# Varying a minibinder against a PA2169 family protein

The target was a PA2169 family four-helix-bundle protein from Cytophagales.

Target sequence: MKNTMEKAQSVLKRLIKLHYDRIEGYERAKDDTTDADLLALFSFYAQQSRQFRADLNAEIVKYGGELPSDNTFLGDIHKAWMDLKAAVTGKDRETVLSSCEFGEQTIVGSYEDALKFDDDDVRIPDALYAVLTNQLEELRAAKNRIAVLHAHAD

Starting binder sequence: SKRLALQIEIIMTAKERGKKKLADILADTMYAAGREAEENNPDDDAEKLDKDHAKIFLKRAEKIFKEKGIKDKVLKKLLKKLKKEIAQ

This is the structural model for those sequences.
């Protein structure tokens, strides 16, 4: 069984790794479009993840954890996924936005899972819960913005 | 790895055989399966992670084939090949 400190470290490590993926995903998505609105938006969301990752790194140190190193397994799978999506679906505006939307659903879902509790689970500290709640609200806004752009792309 | 290469082959073969939507779903499935495998195995044993990733992908791909009524023999053979590779 995990204690509160171990739970916090586990949650933070997972979310930090997802921000590595989100940064890479948005930087690669910029190579798949020439649309000025998308280039600006993707740069903004990559930087958002850099800030959120920095915040989570600060949090994991508070709970006695080590700063997460590079995740070579999931990173390799993420690279394969990006290559496959480009090969399978192409690089038009709708397709690029569809892939971004999948990525946003992934990280939003992970935050939502981290913030869930049931009576049997060890809970994360309240201070961490507040940090993650604030980040989740911004991530939901990003997901919704991408979804609106995707819905209007032909 | 051979298991990841087979997953990629299944996805690309689906695209090549005109099933772009299936290939797209399978690519997303591959990533989601990798994330689940890592969540289930936080102590990173590369062989265990690779095997579990392939097992989860196969299970989800078989469900997708059933739900969408995929009858393509080439794709089904590739799923069987992945199953054999997992068993090793």
């Amino acid at each position: 069984m995990k204690n509160t400190m171990e739970k916090a470290q586990s949650v933070l490590k997972r979310l930090i790794k997802l921000h590595y993926d989100r940064i890479e995903g948005y930087e690669r998505a910029k190579d798949d479009t020439t649309d000025a609105d998308l280039l600006a938006l993707f740069s903004f969301y990559a930087q958002q993840s850099r800030q959120f990752r920095a915040d989570l790194n600060a949090e994991i140190v508070k709970y006695g954890g080590e700063l997460p190193s590079d995740n070579t397994f999931l990173g390799d799978i993420h690279k394969a996924w990006m290559d496959l999506k480009a090969a399978v679906t192409g690089k038009d505006r709708e397709t690029v936005l569809s892939s971004c939307e999948f990525g946003e659903q992934t990280i939003v879902g992970s935050y939502e899972d981290a913030l869930k509790f049931d009576d049997d689970d060890v809970r994360i500290p309240d201070a961490l819960y507040a940090v993650l709640t604030n980040q989740l609200e911004e991530l939901r806004a990003a997901k919704n913005r991408i979804a609106v752009l995707h819905a209007h792309a032909d | 790895s051979k298991r990841l290469a087979l997953q990629i082959e299944i996805i690309m073969t689906a695209k090549e055989r005109g099933k772009k939507k299936l290939a797209d779903i399978l690519a997303d499935t591959m990533y989601a399966a990798g994330r689940e495998a890592e969540e289930n195995n936080p102590d990173d044993d590369a062989e265990k992670l690779d095997k579990d990733h392939a097992k989860i992908f196969l299970k989800r791909a078989e469900k997708i084939f059933k739900e969408k009524g995929i009858k393509d023999k080439v794709l089904k053979k590739l799923l069987k090949k992945l199953k054999k590779e997992i068993a090793q």

All structures were computed rather than measured, as was every verdict on whether a mutation strengthened, weakened or maintained binding.

1. M30Y, in the binder's second helix, was predicted to bind better than the starting sequence. The methionine had rested against the target's A80, W81 and L84. The tyrosine kept A80 and L84 and reached I77, although binder L4 lost its own contact with that residue. A broad aromatic ring may cover this hydrophobic patch more fully than a thin, flexible chain. This variant became the working design.

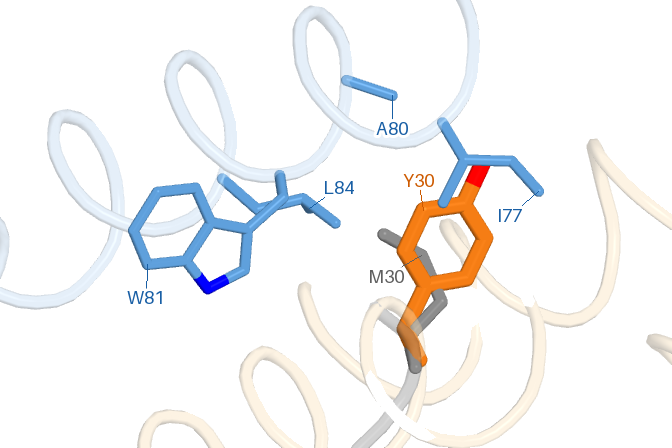
M30Y beside target I77, A80, W81 and L84, with the old side chain in gray, the new one in orange and target residues in blue. Throughout, dashed lines are the polar contacts of just the one model drawn; the text counts only contacts that most of the models share.

2. D28F, also in helix 2, made a far poorer predicted binder. The aspartate had formed a hydrogen bond to the target's W81 and a salt bridge with K85, while lying against F102. With phenylalanine there, the binder could not be placed reliably on the target. The ring can form neither polar bond and needs much more room, which probably outweighed any benefit from its aromatic neighbours. D28 stayed.

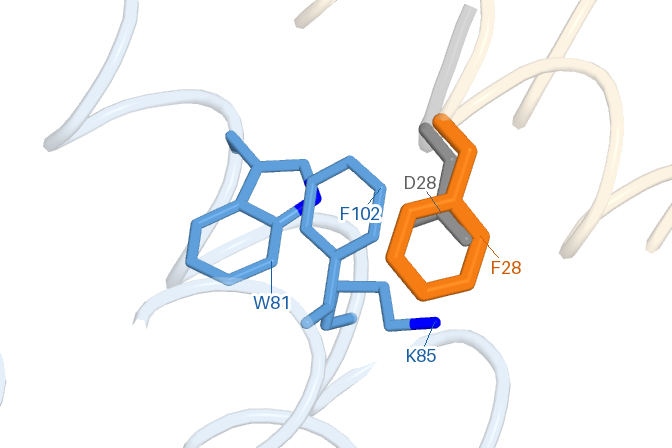
D28F overlaid on the working design's pose, with target W81, K85 and F102.

3. L49A, in helix 3, left predicted binding about the same. The leucine had touched the target's F73, and the much smaller alanine still did, while binder Y31 picked up contacts with target L74 and T106. Leucine's extra bulk apparently contributed little here. The working design kept L49.

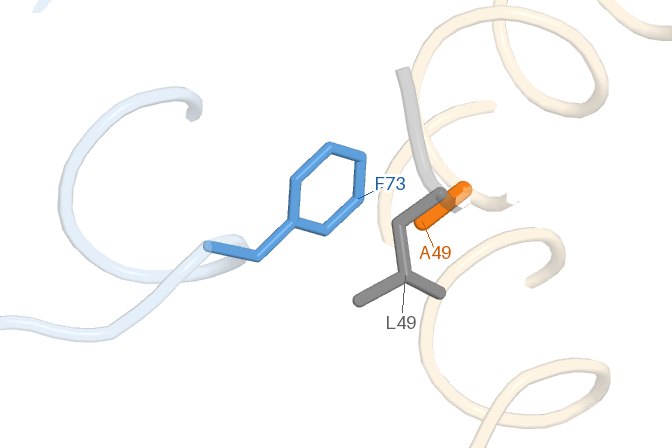
L49A next to target F73.

4. With K15W in helix 1, the design was predicted to bind far worse. The lysine had lain along the target's A87 and V88 and donated a hydrogen bond to the backbone of A87. No dependable model of the mutant complex emerged. Lysine offers a slender hydrocarbon stem with a polar tip, and a rigid indole probably could not fit in the same way. The mutation was dropped.

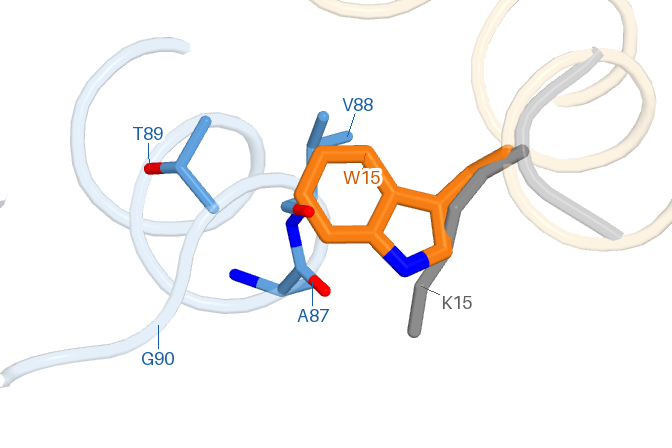
K15W superimposed on the working design's pose, near target A87, V88, T89 and G90.

5. Y31N, in helix 2, gave a poorer predicted binder. The tyrosine had sat among the target's I77, H78, W81 and F102 and hydrogen-bonded to D21. The mutant adopted a different pose, with its asparagine against target L39 and A40 and bonded to the backbone of A36 and A40. That move suggests the large ring helped anchor the binder at its original site, a job a short amide could not do. Y31 was retained.

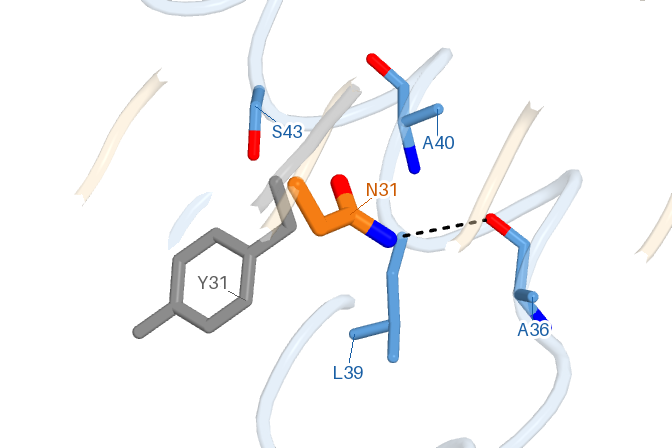
Y31N with target A36, L39, A40 and S43, the earlier binder overlaid on the variant's pose.

6. This step combined K20Y and G34R, both in helix 2, and was predicted to bind far worse. Binder K20 had contacted the target's T89, while G34 had only grazed F73, L74 and I77. The variant had no convincing placement on the target. A long, charged arginine may have crowded the hydrophobic surface facing the glycine, but neither mutation was tried alone, so the cause remained open. Both were discarded.

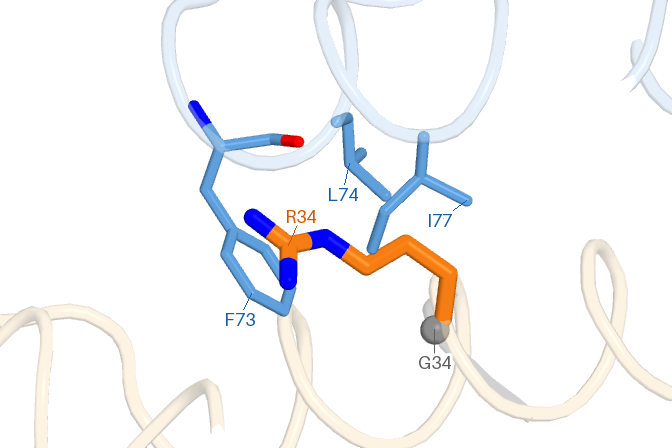
G34R placed on the working design's pose, facing target F73, L74 and I77.

7. I11V in helix 1 and D28E in helix 2 together made a far poorer predicted binder. Valine preserved the contact with the target's L84. Glutamate kept the salt bridge to K85 but gave up the hydrogen bond to W81 and the contact with F102. Elsewhere, binder Y30 gained contact with target W81, and binder R35 lost a hydrogen bond to target S110. Together with step 2, this suggests that position 28 needs aspartate's short reach as well as its charge, although the smaller valine may share the blame. Neither mutation was kept.

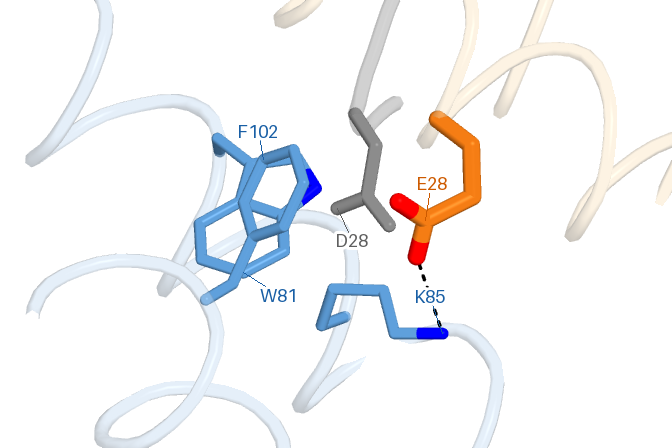
D28E alongside target W81, K85 and F102.

8. E38R, a charge reversal in helix 2, was predicted to bind far worse. The glutamate had paired with the target's K17 in a salt bridge and leaned on F73 and L74. The arginine variant yielded no trustworthy complex. A likely explanation is that a longer, positive side chain beside that lysine turned attraction into repulsion. The working design was unchanged.

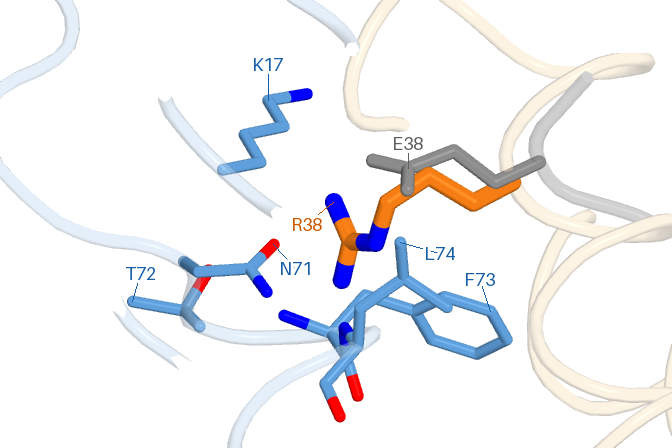
E38R overlaid on the working design's pose, among target K17, N71, T72, F73 and L74.

9. R35V and E39K, a turn apart in helix 2, produced a far better predicted binder. Valine held on to arginine's contacts with the target's L74 and T106, though not its hydrogen bond to S110. Lysine lay against target R14, as the glutamate had. Binder Y31 added contacts with target L74 and T106, and binder K20 let go of target T89. A compact valine may have let the neighbouring tyrosine settle in, and lysine may suit the target's nearby acidic D113, but their contributions could not be separated. Both joined M30Y in the working design.

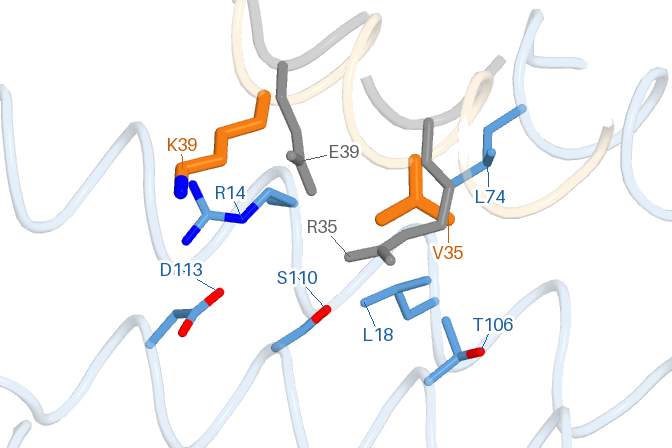
R35V and E39K with target R14, L18, L74, T106, S110 and D113.

10. The helix 2 mutation E38Y was predicted to bind far worse than the updated working design. Tyrosine still touched the target's K17, F73 and L74 and also reached R14. However, the salt bridge to K17 became a hydrogen bond, and glutamate's bond to the L74 backbone disappeared. Binder Y31 and V35 both lost target L74, and binder I8 lost target L84. The ring seems to have sacrificed a charge pair while disturbing the surrounding fit, and it was not kept.

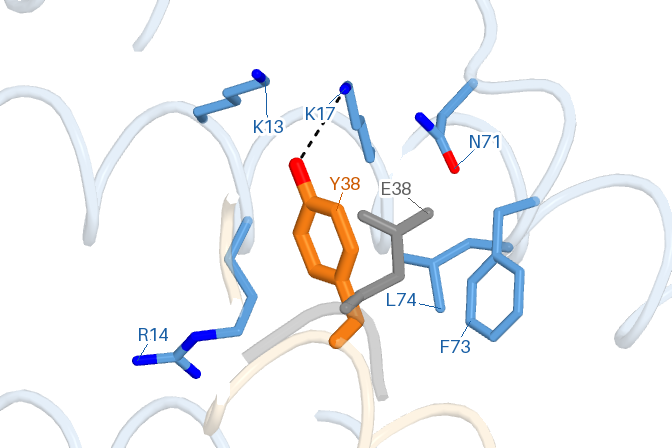
E38Y surrounded by target K13, R14, K17, N71, F73 and L74.

11. H53Y, in helix 3, was a poorer predicted binder. Histidine and tyrosine both rested on the target's F73 and I77, and the only loss was the packing of binder E38 against target L74. So small a difference in contacts does not clearly explain the result. H53 remained in place.

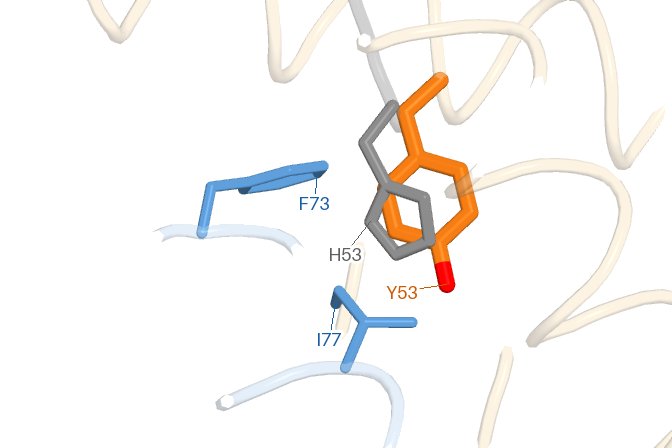
H53Y against target F73 and I77.

12. Pairing I8V in helix 1 with E38F in helix 2 gave a design predicted to bind far worse. Valine still met the target's L84. Phenylalanine lay against R14, L18, T72 and L74, with no salt bridge to K17. The binder's A27 backbone gained a hydrogen bond to target W81, its Y31 switched hydrogen-bond partner from target D21 to T106, and its D28 no longer packed against target K85. The result fits a need for negative charge at position 38, though I8V may also have mattered. The pair was set aside.

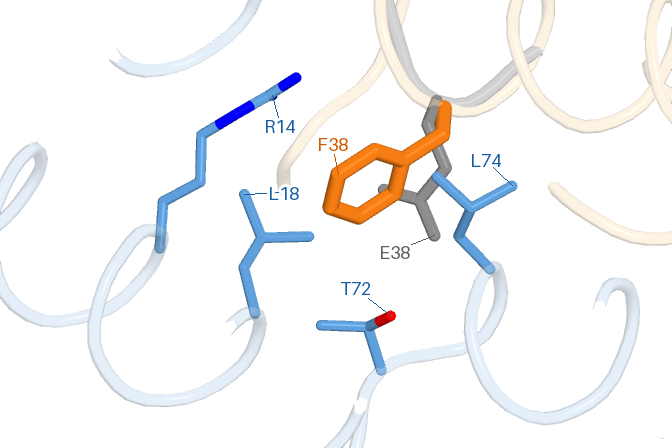
E38F with target R14, L18, T72 and L74, the earlier binder superimposed on the variant's pose.

13. K15I in helix 1, together with V35S in helix 2, made a far poorer predicted binder. Isoleucine stayed against the target's A87 and V88 but could not hydrogen-bond to the A87 backbone. Serine exchanged valine's contacts with target L74 and T106 for hydrogen bonding to R14. Packing also fell away between binder D24 and target T89, and between binder D28 and target K85. Losing either lysine's polar tip or valine's nonpolar surface could have been responsible. Neither mutation was carried forward.

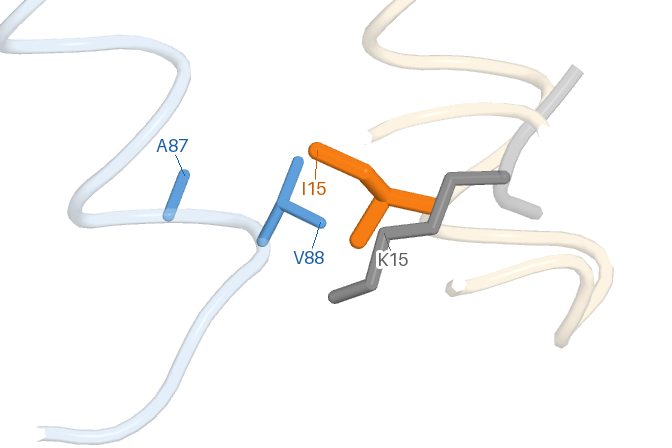
K15I beside target A87 and V88.

14. E38D, which shortened the helix 2 acid by one carbon, was predicted to bind better. Aspartate kept the salt bridge with the target's K17 and still touched L74. It gave up F73 and the hydrogen bond to the L74 backbone, and binder V35 also lost contact with L74. These losses do not account for the gain, though a shorter, less flexible acid may hold its charge beside the lysine at a lower cost. D38 entered the working design.

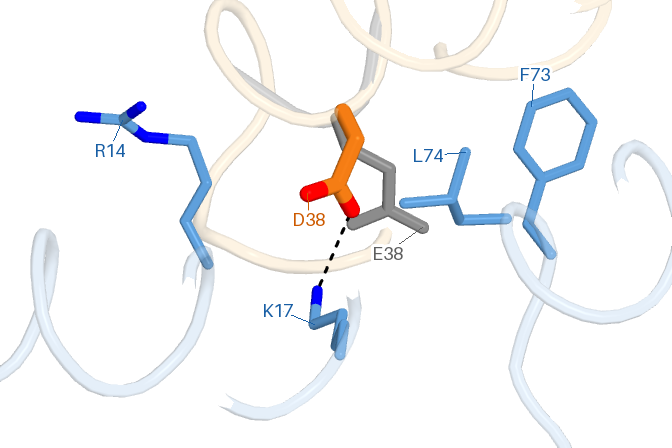
E38D near target R14, K17, F73 and L74.

15. Y30L, in helix 2, was predicted to bind about as well as the working design. The tyrosine had by now spread across the target's I77, A80, W81 and L84, whereas leucine touched only I77. This tempers the idea from step 1 that broad coverage mattered. Both residues reached I77 and methionine did not, so that contact may be the useful one, although the surrounding sequence had changed in between. Y30 was kept.

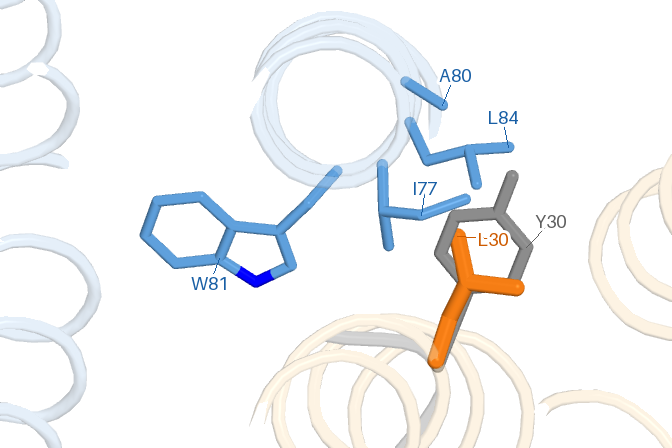
Y30L facing target I77, A80, W81 and L84.

16. L49D, in helix 3, made no appreciable difference to predicted binding. Aspartate contacted the target's F73 just as leucine had. Since both a small side chain and a charged one were tolerated, this position probably contributes little to the interface. The leucine stayed.

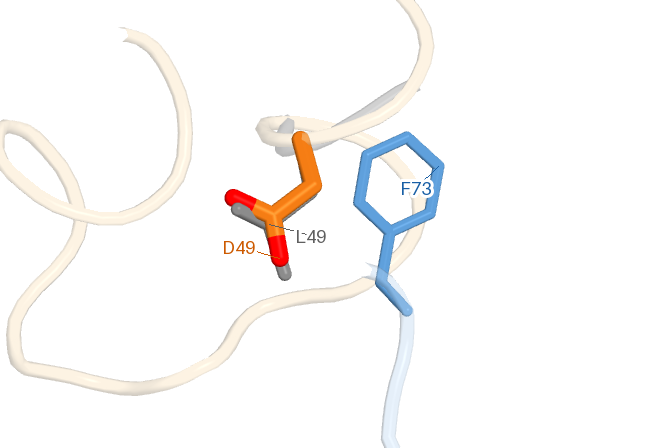
L49D alongside target F73.

The best design overall was the one from step 14, carrying M30Y, R35V, E38D and E39K. It was predicted to bind far better than the starting sequence, and its interface was modelled with confidence.

Final binder sequence: SKRLALQIEIIMTAKERGKKKLADILADTYYAAGVEADKNNPDDDAEKLDKDHAKIFLKRAEKIFKEKGIKDKVLKKLLKKLKKEIAQ

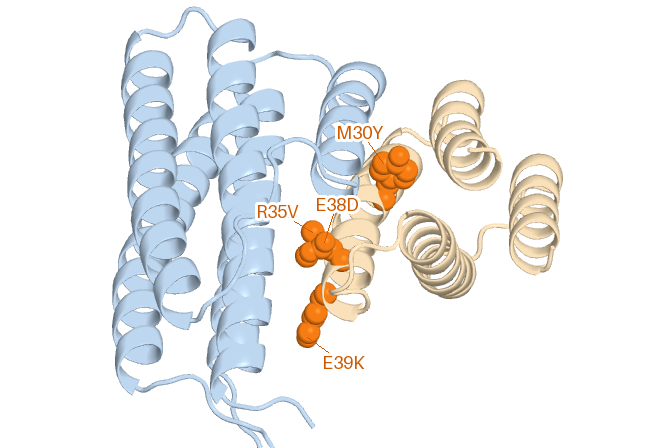
The whole final complex, with the target in pale blue, the binder in pale orange and side chains that differ from the start as orange spheres.

For this target, the predictions favored a binder whose second helix covered a hydrophobic surface and placed short acids beside the target's lysines. Binder D28 paired with target K85 and hydrogen-bonded to W81, while binder D38 paired with target K17. Between them, binder Y31 supplied a ring against target H78, W81 and F102 and a hydrogen bond to D21. Position 30 suited tyrosine or leucine reaching target I77. V35 and K39 were favored as a pair, and in the final model the valine lay against target L18 and T106 while the lysine formed a salt bridge with D113.

The other helices supported this arrangement. Binder I8, I11 and M12 gathered around target L84, and K15 reached the backbone of target A87. In helix 3, histidine was preferred to tyrosine at position 53, while position 49 accepted leucine, alanine or aspartate.

The predictions argued against bulky aromatics at binder positions 15, 28 and 38, a positive charge at 38, and a short amide in place of Y31. K20Y, G34R, I11V, D28E, I8V, K15I and V35S also call for caution, although each appeared only in an unfavorable pair and its own effect is unknown.